# Changes to a nanobody directed at pyridoxine 5'-phosphate synthase

The target was pyridoxine 5'-phosphate synthase from *Terasakiella pusilla*.

Target sequence: MTALSININKIALLRNQRENDVIDLADYAVQALEAGADGITVHPRPDERHVRFDDLSVLAEVIKTYRQKRSVELNVEGYPSEAFLEHVLKIAPDQVTLVPDPPEAKTSEFGWNVAQNAAFLTEVIGRLKAHGCRVSLFLDPDSSQLSPAAEVGADCVELHTGDFAQAYVQGRAQDEVHRYVQVALLARSYGLKVNAGHDLNKSNLKFLTSHIPWLHEVSIGHALIADCLSMGMVNCVRAYKGKMRRSMIQAAKSA

Starting nanobody, numbered sequentially along the chain: QVQLQESGGGLVQAGGSLRLSCAASGTISSINIMGWYRQAPGKERELVAGILSSGFTAYADSVKGRFTISRDNAKNTVYLQMNSLKPEDTAVYYCAVENFDGENPDEVYKYWGQGTQVTVSS

Structure prediction before any mutation:
């Protein structure tokens, strides 16, 4: 079954608005894991506008402690500047997702041109893997960067699902998901695991995961955290896990 | 276990056509990928075409528009129709089946055929 990673950046954003203990980031991470989440995802940026670098060691300890119960992971996303790598290599998270956006960007809008950055990425990925990290590259949903991603030593690619999410709202999900299925099949043929993230939500998740049964992991932030405002973290995570369980049943029936 | 029987390879002139078949026997999971790979002398094995149990397909850029993959789920057989063949298509073609564990998609059992030679003469 596809792994569910909870991107808690938005909880950290809210925590930063006051100097008090009303919002405990680690407690929400524990709640997510207790509810069945397979991991926690964070994207620390240099301005620390949401997740701070000090949060990394706290979350790494949460994951280490909870791993005694079942397999769970910490995923850290970011542009691989030397400052980012210094923090990440010290923490050695289970997965690092590399994005091409400069640190000042508010969101990740485009995937890597891997071929154009091959020497740089090969060196960075080698350092991360030597420290035990699984490395994922953020890619647009097209086949042109898949072979380069494998050649630079990536373990995974994360497909940008923004276009799928938009197509879903517009009633064009069937056509758009086919593009993702083709890219995911080709990625698999290169030995790459396939992750997905960006704009995934309760409505579109089952459709995506039912069409790509080998999808390794989804990382979900904004929509899930917004749902938590009405449902609470535990109920929300259980609802998202339920969507993925039902998608596997649907995929088996479609076969 | 899954056993794969390929057929349809051979010698053909450039511009010609061949149709490869691969019959799978044994336990095939409801979620599976059937596909054709090829390996030319001095090159690594590469995907030519894949077809998911749902019917979705993917093709290598080098064969798009010339090759068509299809499957007969009742017979557990996958086909590759190869048209407009070029000398560059000369390779050993391998059938593959990937069975997915329904509970963990990362646990997959991959089976290979023995390969069938396709030779395209100029």

All structures and effects on binding were computed, and none was measured experimentally.

## Step 1: S to D at position 30, V to P at position 108

Per the model, these changes probably left recognition intact relative to the reference, the best design so far. In CDR1, S30 had grazed the target's A252 and A255, whereas D30 found no steady partner. In CDR3, P108 packed against target R188, which valine had only brushed, but binder T57 lost its backbone hydrogen bond to Q182. The starting design remained the reference.

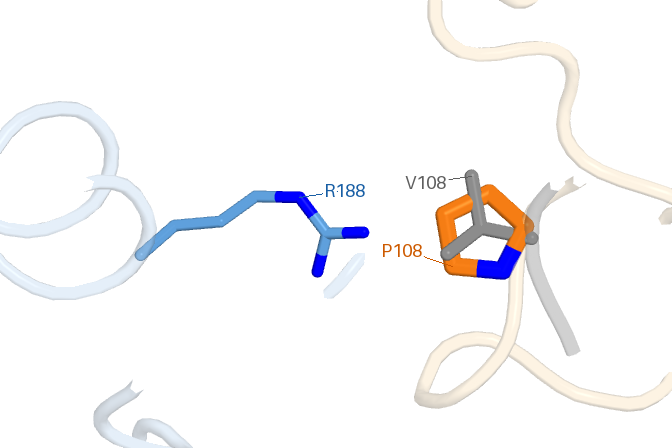
V to P at position 108 beside target R188, with the old side chain gray, the new one orange and the target blue. Here and below, any dashes link polar atoms that lie close in one sampled model; only those that persist from model to model count as bonds in the text.

## Step 2: G to T at position 50, D to I at position 106

Compared with the reference, this pair produced tighter predicted binding. T50 in CDR2 lightly touched target L185, where glycine had made no steady contact. In CDR3, position 106 exchanged a hydrogen bond to target H216 for packing against M1 and W214. Binder Y37 and A58 gained contacts with S189 and L186, while T57 and E103 lost backbone hydrogen bonds and P105 left W214. Added nonpolar contact may have outweighed these losses, though neither change was tested alone. Both entered the reference.

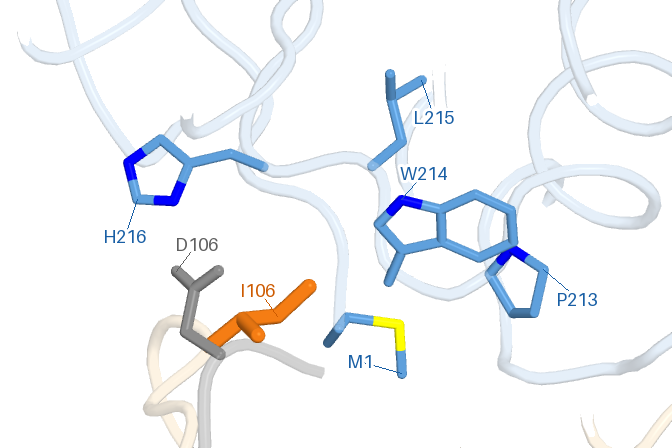
D to I at position 106, with target M1, W214 and H216.

## Step 3: I to F at position 33, F to L at position 56

The verdict here was likely much worse binding. I33 in CDR1 had rested against the target's L185, R188 and W214, and F56 in CDR2 against H178, V181, H211, Q250 and A251. The variant could not be placed reliably. Crowding at 33 or an underfilled site at 56 were plausible causes, and both changes were discarded.

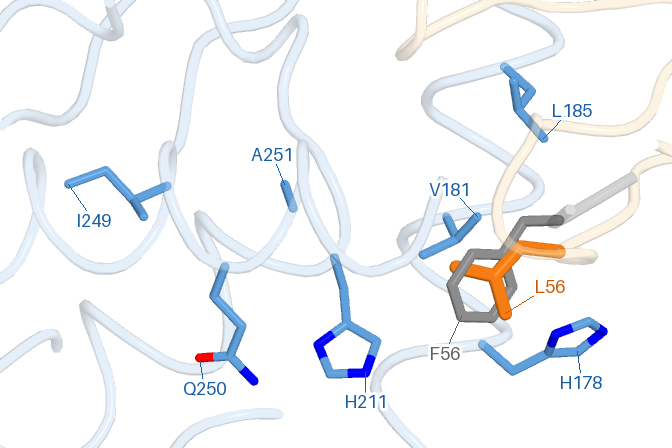
F to L at position 56, with target H178, V181 and H211.

## Step 4: I to L at position 31

With this CDR1 change, the binder was expected to bind less tightly. Leucine kept the contact with target P213 but exchanged R246 for A255. The pose shifted, and framework Y37 left target S189. Since the two side chains are isomers, the branching of isoleucine presumably suited this loop surface better. I31 was retained.

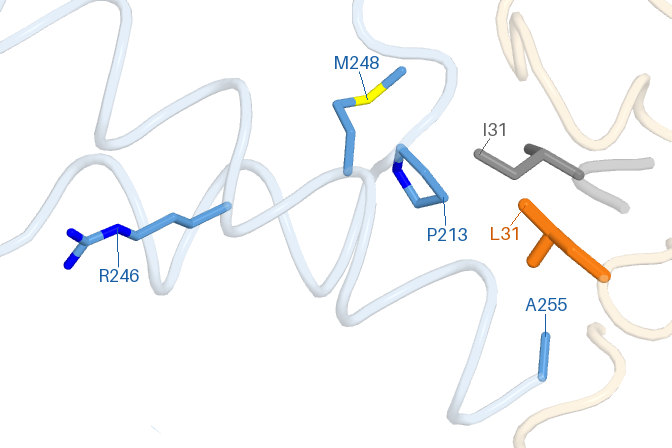
I to L at position 31, with target P213, R246 and A255.

## Step 5: S to T at position 53

Per the model, this CDR2 change probably impaired recognition. Serine had skimmed the target's M248 and Q250, whereas threonine packed against A255. Binder I31 gained A252, but Y37 again lost S189. The extra methyl group may have drawn the binder toward the target's C-terminal end without benefit. The reference stood.

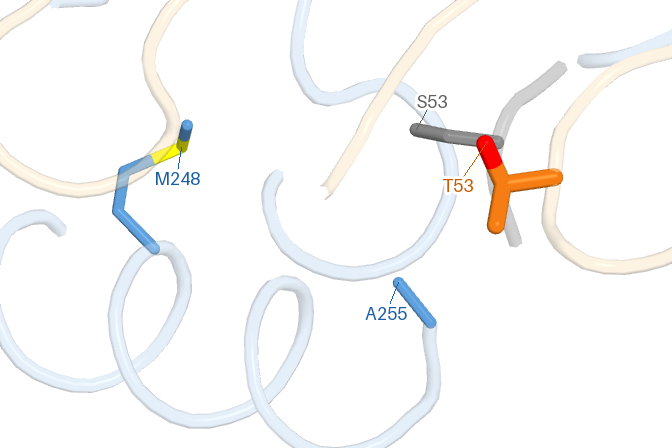
S to T at position 53, with target M248 and A255.

## Step 6: S to D at position 30, Y to W at position 59

Set against the reference, these changes gave looser predicted binding and were dropped. D30 gave up serine's faint contact with target M248. In CDR2, Y59 had brushed target L186, and the larger W59 only brushed Q182 and L186. These marginal contacts did not explain the decline.

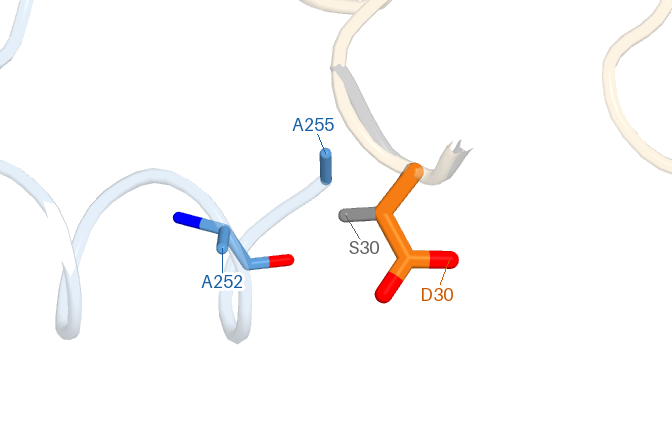
S to D at position 30, with the old binder laid onto the new pose near target A252 and A255.

## Step 7: N to Q at position 99, G to P at position 102

In short, this CDR3 pair likely worsened binding. Neither residue at 99 engaged the target steadily. The backbone of G102 had hydrogen-bonded to target R246, whereas P102 merely grazed M1 and M248. Proline restricts the backbone and lacks an amide hydrogen, so it may have disturbed the loop. Binder I31 gained A252, and Y37 lost S189. Neither change was kept.

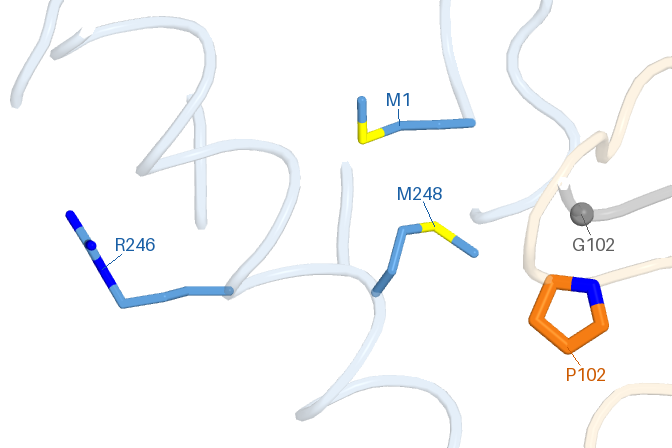
G to P at position 102, with target M1, R246 and M248.

## Step 8: F to L at position 100

With leucine at this CDR3 position, the binder was expected to bind more tightly. Both side chains packed against target W214, while binder I33 lost its contact with that tryptophan. Leucine evidently supplied enough nonpolar surface, although the contacts did not reveal why it did better. The variant became the reference.

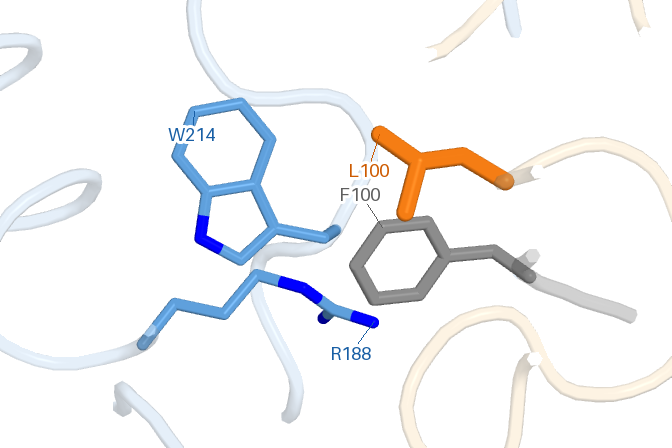
F to L at position 100, with target R188 and W214.

## Step 9: F to W at position 56, T to V at position 57

Per the model, these CDR2 changes probably impaired recognition. W56 reached the same target residues as phenylalanine: H178, V181, H211 and A251. T57 had formed a backbone hydrogen bond to target Q182 in this reference, but V57 only touched Q182 and L185 lightly. Binder P105 regained W214. The lost bond or the bulkier ring may have been responsible, and the reference was unchanged.

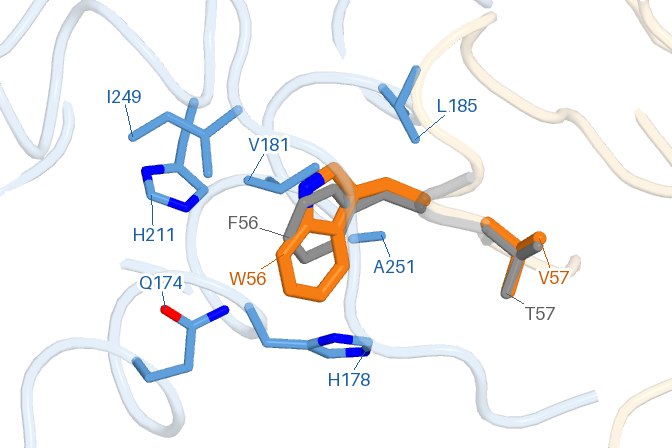
F to W at position 56 and T to V at position 57, with target H178, V181, L185 and H211.

## Step 10: I to L at position 33, E to S at position 98

Relative to the reference, this pair produced far looser predicted binding and was rejected. I33 had packed against target L185, and E98 in CDR3 had both packed against R188 and formed a salt bridge with it. No dependable pose emerged. Serine is short and uncharged, so losing the bridge was a plausible cause, though L33 may also have contributed.

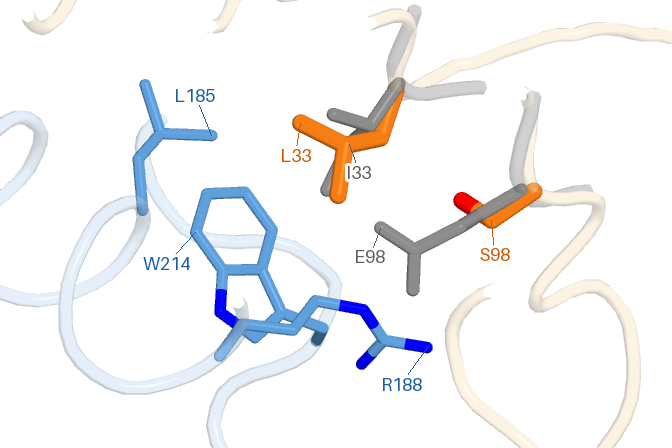
I to L at position 33 and E to S at position 98, laid onto the earlier pose, with target L185, R188 and W214.

## Step 11: S to T at positions 30 and 53

The short version was likely no change in binding. T30 brushed the target's A252 and A255 instead of M248, and T53 again packed against A255. Binder I33 and I106 gained W214 and H216, while I31 lost P213. Unlike in step 5, T53 came with no net penalty, perhaps owing to T30 or L100. The reference kept both serines.

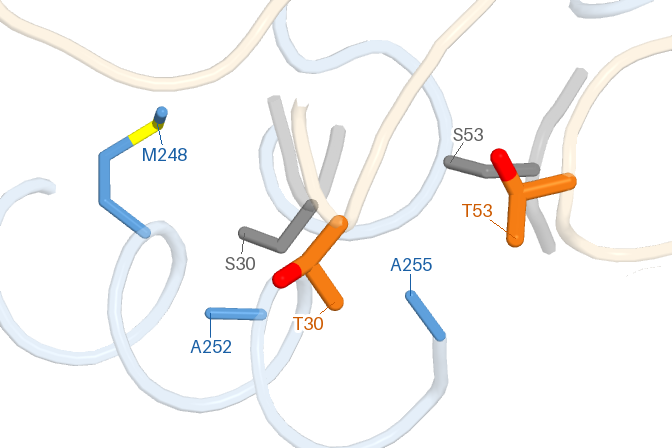
S to T at positions 30 and 53, with target M248, A252 and A255.

## Step 12: L to A at position 52, Y to N at position 109

With these changes, the binder was expected to bind more tightly. In CDR2, L52 had contacted the target's L185, W214 and M248, and alanine kept only W214. However, binder I33 gained R188 and W214, and F56 gained Q250. The smaller side chain may have let its neighbors settle closer. Position 109 in CDR3 made no steady contact before or after, though an indirect effect remained possible. Both changes were carried forward.

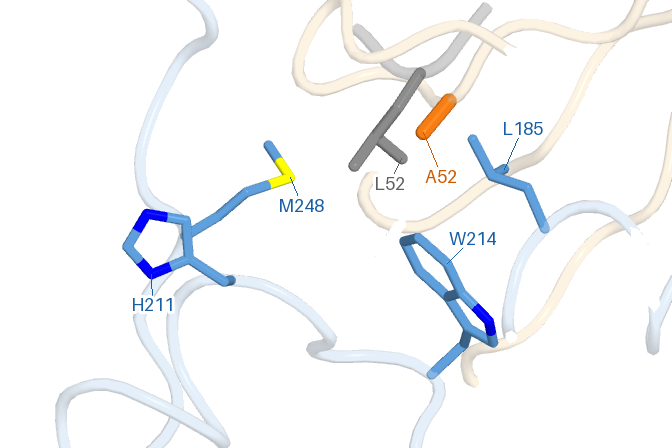
L to A at position 52, with target L185, W214 and M248.

## Step 13: L to Y at position 100

Per the model, tyrosine probably left recognition intact. It preserved the packing against target W214 and added a hydrogen bond to R188, but the pose shifted. Binder S30, S53 and I106 gained A252, A255 and M1, respectively. Meanwhile S54 lost M248 and its backbone bond to A251, and F56 lost Q250. Gains and losses apparently balanced, and L100 stayed.

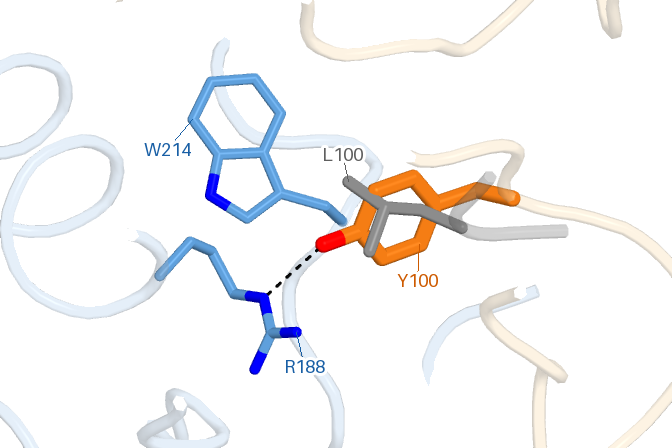
L to Y at position 100, with target R188 and W214.

## Step 14: I to L at position 31, S to E at position 54

Compared with the reference, these changes gave much looser predicted binding. I31 had lain against the target's P213 and R246. S54 in CDR2 had packed against M248 and formed a backbone-to-backbone hydrogen bond with A251. The variant's placement was uncertain. L31 alone had been unfavorable in an earlier reference, and a long, charged glutamate may have compounded this by disrupting the close backbone approach. Neither was adopted.

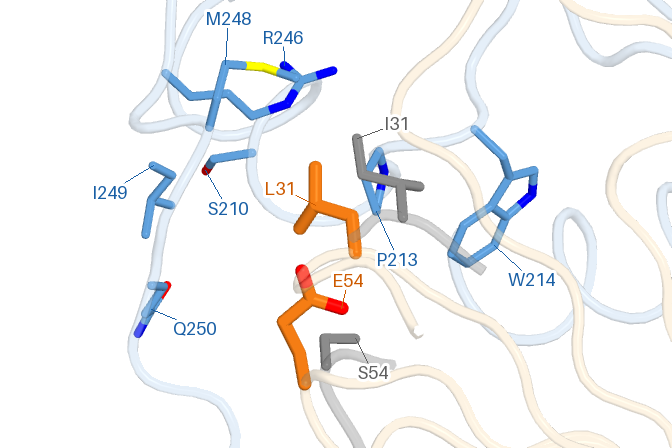
I to L at position 31 and S to E at position 54, with target P213, R246 and M248.

## The resulting design and the target's preferences

The best design came from step 12 and carried T50, A52, L100, I106 and N109. It was predicted to bind far better than the starting nanobody, with a confidently modelled interface.

Final sequence: QVQLQESGGGLVQAGGSLRLSCAASGTISSINIMGWYRQAPGKERELVATIASSGFTAYADSVKGRFTISRDNAKNTVYLQMNSLKPEDTAVYYCAVENLDGENPIEVNKYWGQGTQVTVSS

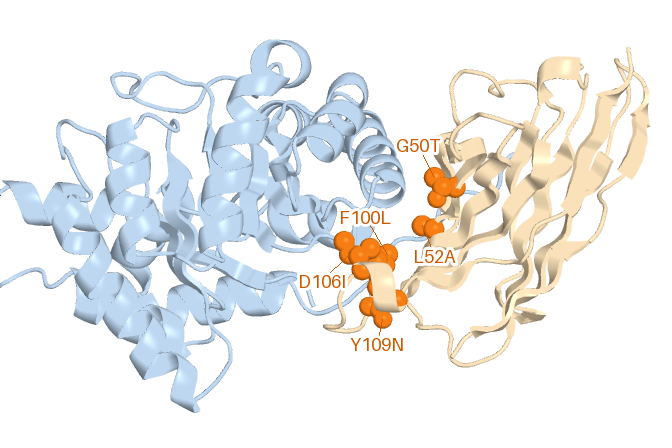
The final complex, with the target pale blue, the binder pale orange and side chains differing from the start as orange spheres.

The predictions favored compact nonpolar side chains around the target's W214, supplied by binder I33, A52 and L100, with tyrosine an equal alternative at 100. Along the target helix, binder F56 covered H178 and V181 and reached H211, while the small T50 and A58 lay against L185, and framework Y37 and L47 against S189. Binder I31 fitted P213 and R246, and I106 finally rested on K193. Acidic binder residues complemented the target's arginines, E98 pairing with R188 and D101 with R246, while the small S54 met A251 backbone to backbone.

The predictions argued against leucine at 31 and against threonine at 53 on its own. The steepest declines followed paired replacements involving I33, F56, E98, I31 and S54, so these residues appeared best preserved, although their individual shares were unresolved. Extra bulk or an added hydrogen bond did not in itself improve predicted binding, and the favored designs kept the surrounding contacts largely in place.